# Side-chain swaps in a nanobody modelled against Immunity protein 8

The starting design was a 120-residue nanobody for which modelling found no reliable placement on its target, bacterial Immunity protein 8. All structures and binding effects described here were computed, not measured. Residues are numbered sequentially along each chain, without an antibody numbering scheme.

Target sequence: MNKLDIKGIDFGSENLEIYTPEVSGNFCVWLNLTIGLENIDGGHLFQVGICTTSWLEHQTLAKDFYIPRHMIIVNGFDYKLIKSTIDEIISSAERPTWEQSLQVLCRFFSWEYEDYQS

Starting nanobody: QVQLVESGGGLVQAGGSLRLSCAASGSNLRLVNAGWYRQAPGKQREVVATSGANGGINYADSVKGRFTISRDNDKNTVDLQMNNLKPEDTADYYCRALLRDDSGYYYNYWGQGTQVTVSS

Structure prediction before any mutation:
């Protein structure tokens, strides 16, 4: 089993520990995740959407449906909960090879090279 | 190993100017995102200015109109021009950068810091 490590979580210039969305309970923000192998410098860039149920409701009012991809649906912006949830997903994606872990990670997070062929 | 090297700090009188520079020394990595942060004694590190690969630039409210961030992708440098400096700008200034290698790997690094002191 290769252990995964999160090298960074970013949202523009924001300090995520104290970040508060403009509209509590109605937002969709996209976080950048740098994920790689434990004890190896560097990683790959992924994105995950942190979206509220009210935000989703507004999307479906316009088009009667919305097909979410790579999103964690929350009731509000709680960075501690968001971070622990991301950590659980990353832990669940640990496999014997990076390529195998990557396949699992792409089910949850948007990867920069998701659609590239080898 | 990749290193970020800051320069340009020093002592300046209020109303003066300084230009900080940050370079990704010793590598062929490409600059993706970069920013300048500062930490005054006894305070949390705060964002000053950021520059993204898509040309997005953000400034802290306390420095808007006085500070200008710029980048040179060919030289892998990010600079902070600081004008009309005030005593409250006194801090250690740190460069942070997201860099990318030819293999598609991303690296997040902080510089060692450069001290800016603004005397009244």

## 1. Gly35→Lys/Gly104→His

The first mutant, Gly35→Lys/Gly104→His, was predicted to help binding and became the running best. The nanobody now took up a defined position. In CDR1, Lys35 formed a salt bridge with target Asp10, while His104 in CDR3 hydrogen-bonded to target Glu112 and Tyr113 and lay against the latter. Both plausibly supplied anchors that glycine could not.

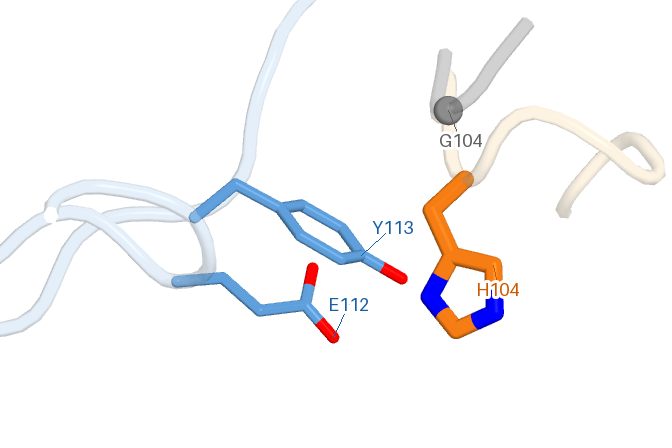
Gly104→His beside target Glu112 and Tyr113, with the old side chain gray, the new one orange and target residues blue. The close-ups each come from a single predicted structure, whose polar contacts are dashed; the text follows the consensus of the predictions, so the two can differ.

## 2. Asn108→Asp

Modelling placed Asn108→Asp level with the running best, and it was not kept. This CDR3 residue traded a hydrogen bond to the target's Lys7 backbone for packing on Gly8. Elsewhere, hydrogen bonds were both gained and lost, which may have evened out.

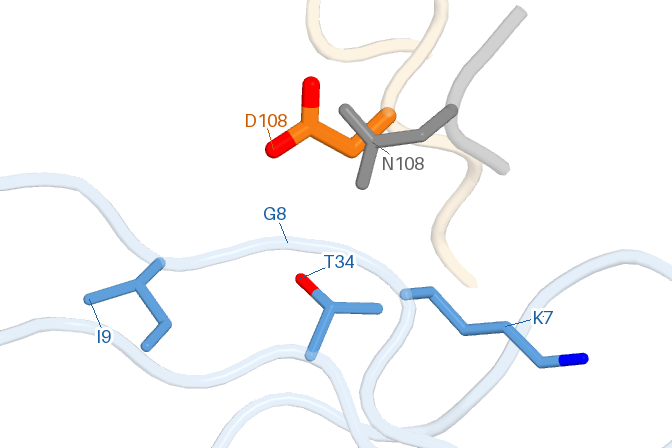
Asn108→Asp with target Lys7, Gly8, Ile9 and Thr34.

## 3. Tyr109→Lys

With the running best as baseline, Tyr109→Lys raised predicted affinity and was carried forward. The CDR3 tyrosine had only rested against target Asp41, whereas lysine formed a salt bridge with it. A positive charge appeared to suit this acidic loop residue better than an aromatic ring.

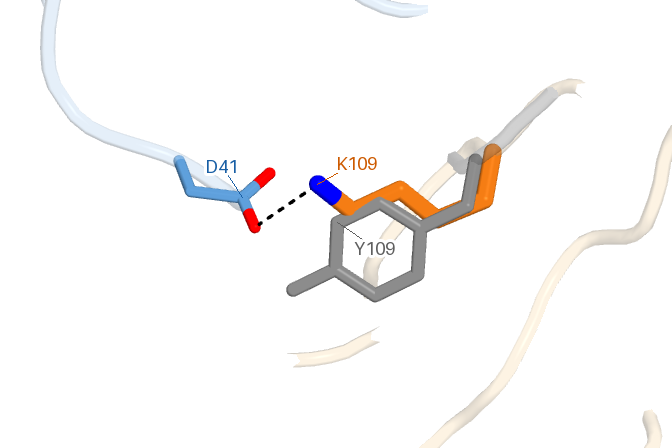
Tyr109→Lys beside target Asp41.

## 4. Asn58→Gly/Tyr105→Leu/Lys109→Glu

The swaps Asn58→Gly/Tyr105→Leu/Lys109→Glu hurt predicted binding and were dropped. Gly58 in CDR2 lost the hydrogen bond to the target's Ser13 backbone. Leu105 in CDR3 still packed on target Gly43 and His44 but lacked tyrosine's hydrogen bonds to the Asp41 and Gly42 backbone. Glu109 replaced the salt bridge to target Asp41 with a like charge, a probable cost that was not isolated.

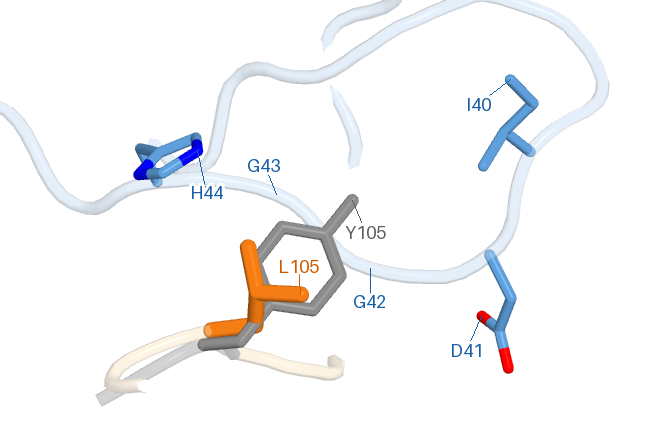
Tyr105→Leu with target Ile40 through His44.

## 5. Asn33→Ile/Gly56→Glu

Asn33→Ile/Gly56→Glu came out below the running best in the predictions. Ile33 in CDR1 pressed against target Asp10, which asparagine had only grazed, and Glu56 in CDR2 stayed marginal to target Ser13. Binder Arg96 exchanged its hydrogen bond to the target's Lys7 backbone for a salt bridge with Asp10. These contacts did not clearly explain the decline.

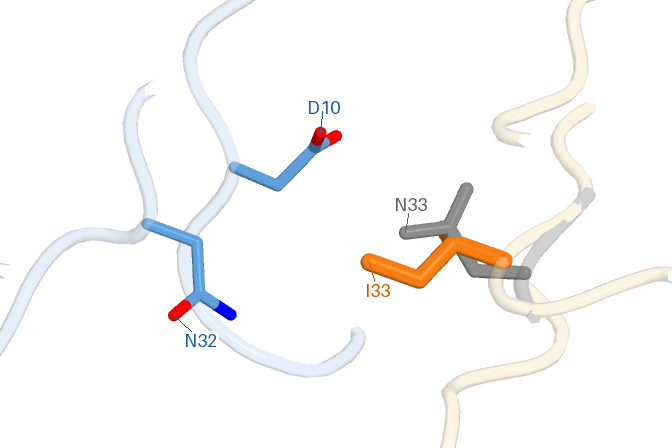
Asn33→Ile with target Asp10 and Asn32.

## 6. Lys35→His/Tyr106→Leu

Relative to the running best, Lys35→His/Tyr106→Leu sharply lowered predicted affinity. The shorter, mostly neutral histidine lost the salt bridge to target Asp10. Leu106 in CDR3 kept the backbone hydrogen bond to target Gly43 and packed on Thr34 and Leu45, but gave up tyrosine's packing and hydrogen bond with Glu112. Either loss could have been responsible.

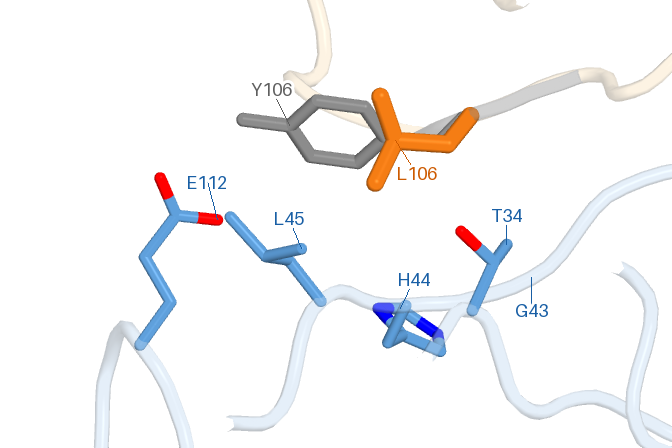
Tyr106→Leu with target Thr34, Gly43, His44, Leu45 and Glu112.

## 7. Ala34→Val/Lys35→Gly/His104→Gly

The combination Ala34→Val/Lys35→Gly/His104→Gly greatly harmed predicted binding. Restoring both glycines removed the links to target Asp10, Glu112 and Tyr113, and the nanobody again lacked a reliable placement. This supported an anchoring role for the pair, although the swap at Ala34, a CDR1 residue without lasting target contact, might have contributed.

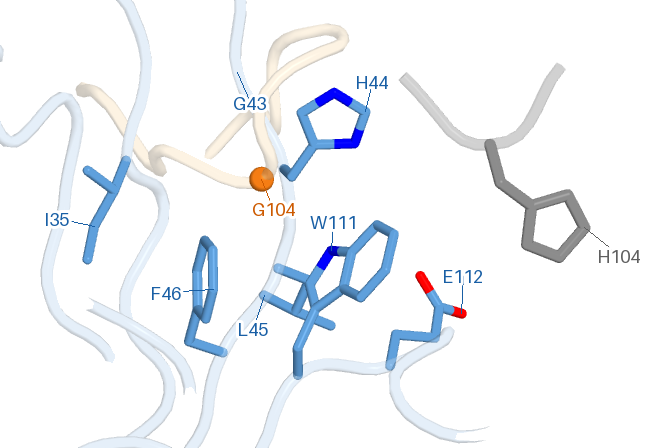
His104→Gly, laid onto the earlier design's pose, with target Ile35, Gly43 through Phe46, Trp111 and Glu112.

## 8. Tyr105→Met/Asn108→Asp

Modelling put Tyr105→Met/Asn108→Asp above the running best, which it replaced. Met105 gave up tyrosine's hydrogen bonds but kept its packing along target Gly42, Gly43 and His44, and Asp108 moved from target Lys7 to Gly8. The nanobody shifted, adding hydrogen bonds from its Val2, Lys35 and Arg45 to target Asp41, Gly12 and Asn15, respectively. Asn108→Asp had been neutral in an earlier background, so the flexible methionine or the pairing may have allowed a better fit.

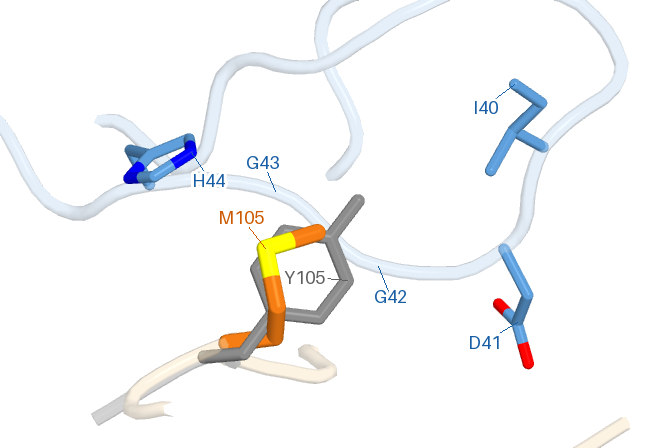
Tyr105→Met with target Ile40 through His44.

## 9. Tyr106→His/Asp108→Gly

Against the new baseline, Tyr106→His/Asp108→Gly reduced predicted affinity steeply. Tyr106 had engaged target Gly43, Leu45 and Glu112, and Asp108 had rested on target Gly8, but the mutant could not be placed with confidence. A smaller ring and a more flexible backbone may together have unsettled CDR3.

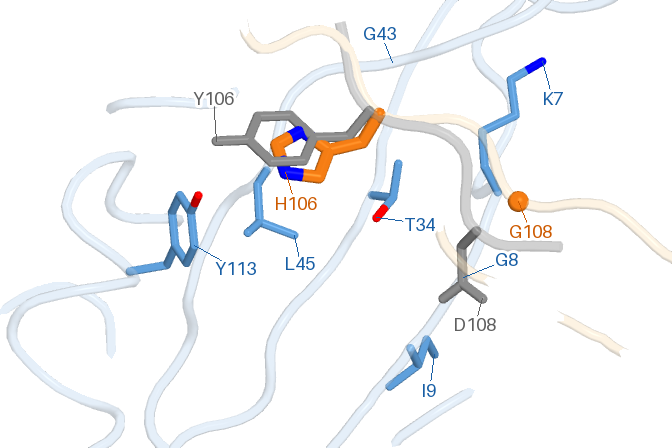
Tyr106→His/Asp108→Gly with target Lys7 through Ile9, Thr34, Gly43, Leu45 and Tyr113.

## 10. Tyr107→Ser

The single swap Tyr107→Ser was predicted to hurt binding severely. The CDR3 tyrosine had covered target Asp41 and Gly42, which serine scarcely reached. Glycine leaves its backbone exposed, and a broad ring was probably well suited to lying across it.

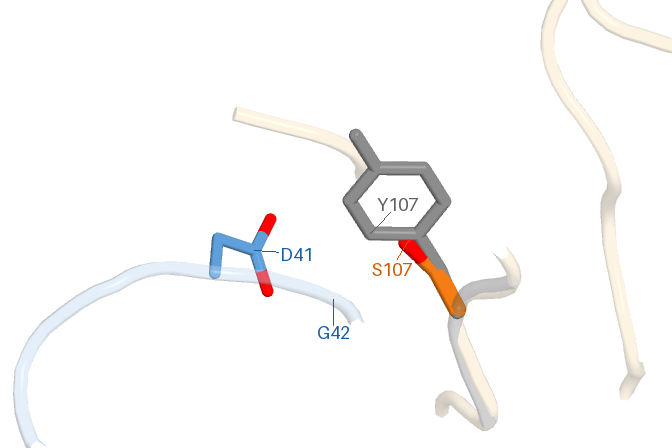
Tyr107→Ser beside target Asp41 and Gly42.

## 11. Ala53→Ser

The predictions left Ala53→Ser on a par with the running best, and it was not adopted. Neither side chain at this CDR2 position made lasting contact with the target, so the added hydroxyl had no evident partner there.

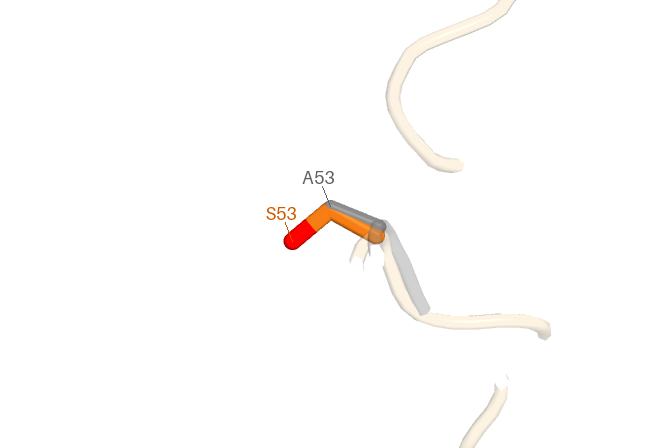
Ala53→Ser, with no target residue near enough to draw.

## 12. Arg96→Lys/Tyr107→Arg

Compared with the running best, Arg96→Lys/Tyr107→Arg lowered predicted affinity markedly. Lys96 in CDR3 kept the salt bridge to target Asp10 but lost arginine's packing there and its hydrogen bond to the Ile9 backbone. Arg107 gained a salt bridge with target Asp41 but no longer covered Gly42. Charge pairing apparently did not compensate for the lost fit.

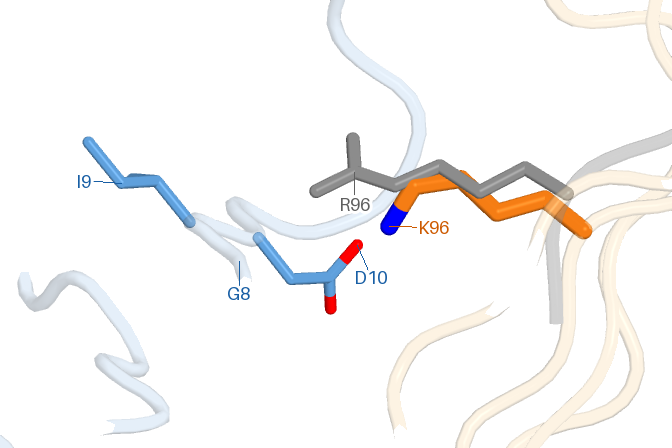
Arg96→Lys with target Gly8, Ile9 and Asp10.

## 13. Lys35→Phe/Tyr106→Phe/Lys109→Asn

The triple swap Lys35→Phe/Tyr106→Phe/Lys109→Asn badly weakened predicted binding. Phe35 merely packed on target Asp10, Phe106 retained target Gly43 and Leu45 but lost Glu112, and Asn109 hardly reached target Asp41. Binder Arg96 also lost its salt bridge, leaving both target aspartates without their positive partners, a likely part of the cost.

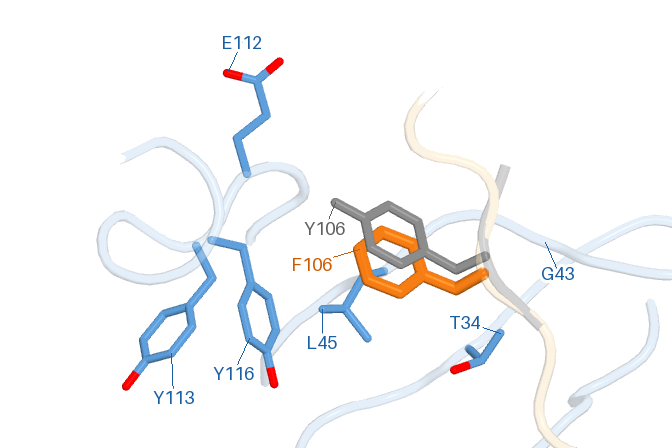
Tyr106→Phe with target Thr34, Gly43, Leu45, Glu112, Tyr113 and Tyr116.

## 14. Gly56→Arg

Modelling rated Gly56→Arg about equal to the running best, which remained unchanged. Like glycine, arginine made no persistent target contact from this CDR2 position. Extra positive charge seemed of little use without an acidic partner in reach.

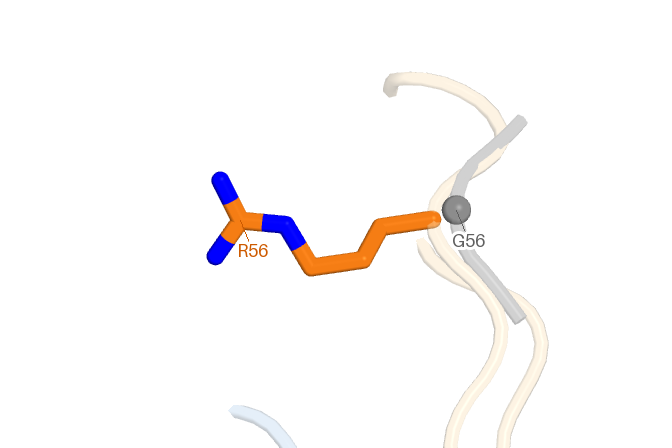
Gly56→Arg, with no target residue near enough to draw.

## 15. Asn28→Ser/Gly52→Phe/Asp102→Ser

Taking the running best as baseline, Asn28→Ser/Gly52→Phe/Asp102→Ser increased predicted affinity and was retained. Phe52 in CDR2 packed on target Gly12 and Ser13, where glycine had made no lasting contact, and binder Lys35 and Asn58 also settled against Ser13. Positions 28 in CDR1 and 102 in CDR3 made no steady contact before or after. The ring offered the most visible explanation, but was not tested alone.

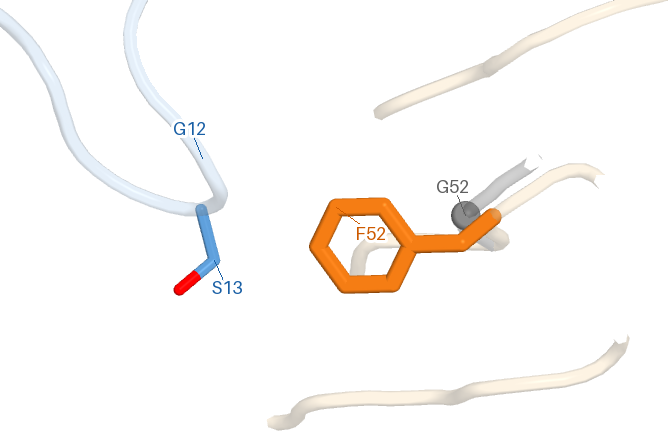
Gly52→Phe beside target Gly12 and Ser13.

## 16. Asp108→Ile/Lys109→Arg

The pair Asp108→Ile/Lys109→Arg was computed to impair binding. Ile108 extended its packing from target Gly8 to Lys7 and Thr34, and Arg109 preserved the salt bridge with target Asp41. However, binder Gln1 and Val2 lost contact with Asp41, and binder Lys35 lost a hydrogen bond to the target's Glu14 backbone. The added bulk may have disturbed these neighbouring interactions.

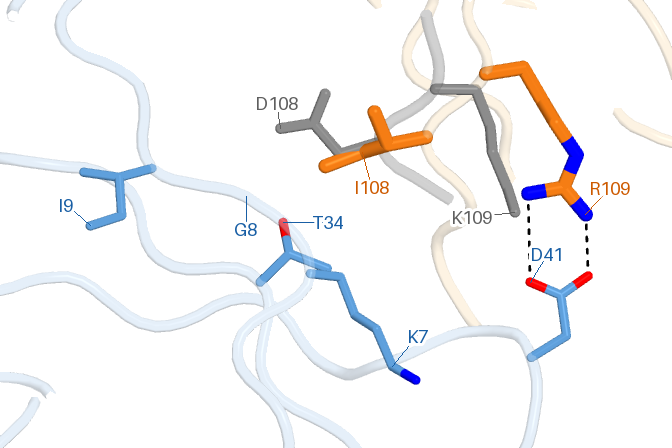
Asp108→Ile/Lys109→Arg with target Lys7 through Ile9, Thr34 and Asp41.

## 17. Asp108→Met/Lys109→Gly

Asp108→Met/Lys109→Gly fell far below the running best in the predictions. Met108 only brushed target Lys7, Gly8 and Thr34, while Gly109 forfeited the salt bridge with target Asp41. Binder Val2 also lost its hydrogen bond there, although Gln1 gained one. The result was consistent with a need for positive charge at position 109.

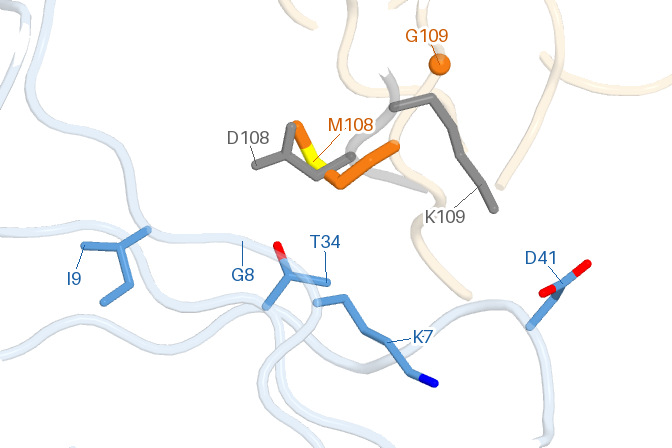
Asp108→Met/Lys109→Gly with target Lys7 through Ile9, Thr34 and Asp41.

## The final design and what the target favors

Mutant 15 was the best overall, with a confidently modelled interface and predicted binding far better than the start. It carried Asn28→Ser/Gly35→Lys/Gly52→Phe/Asp102→Ser/Gly104→His/Tyr105→Met/Asn108→Asp/Tyr109→Lys.

Final nanobody: QVQLVESGGGLVQAGGSLRLSCAASGSSLRLVNAKWYRQAPGKQREVVATSFANGGINYADSVKGRFTISRDNDKNTVDLQMNNLKPEDTADYYCRALLRDSSHMYYDKWGQGTQVTVSS

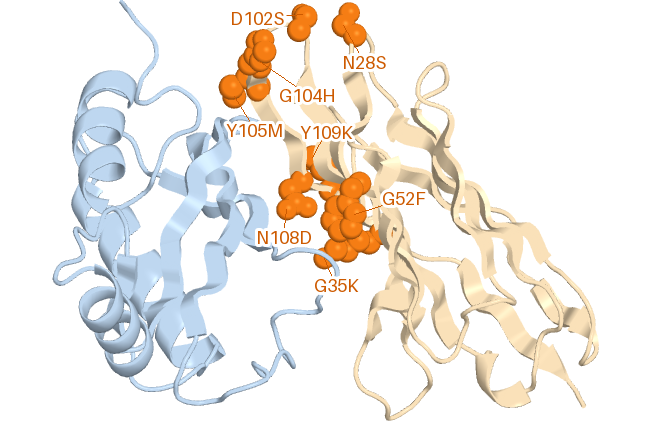
The final complex, with the target pale blue, the binder pale orange and side chains differing from the start as orange spheres.

The predictions favored positive side chains placed directly at the target's aspartates: binder Lys35 and Arg96 at Asp10, and Lys109 at Asp41. In CDR3, they favored a broad ring at 107 over target Asp41 and Gly42, and Tyr106 to pack on target Leu45 while hydrogen-bonding to Glu112. The best design also used His104 at target Tyr113, a flexible Met105 along target Gly42 to His44, and a compact Asp108 at target Gly8. Binder Phe52, Asn58 and nearby framework residues covered the target loop from Gly12 to Asn15.

The clearest swap to avoid was shrinking Tyr107 to serine. Mutants that removed the charge at 35 or 109, replaced Tyr106 or Arg96, or put a larger hydrophobic residue at 108 were also disfavored, though each carried other swaps. Single swaps at 53 and 56, away from steady target contact, brought no predicted benefit.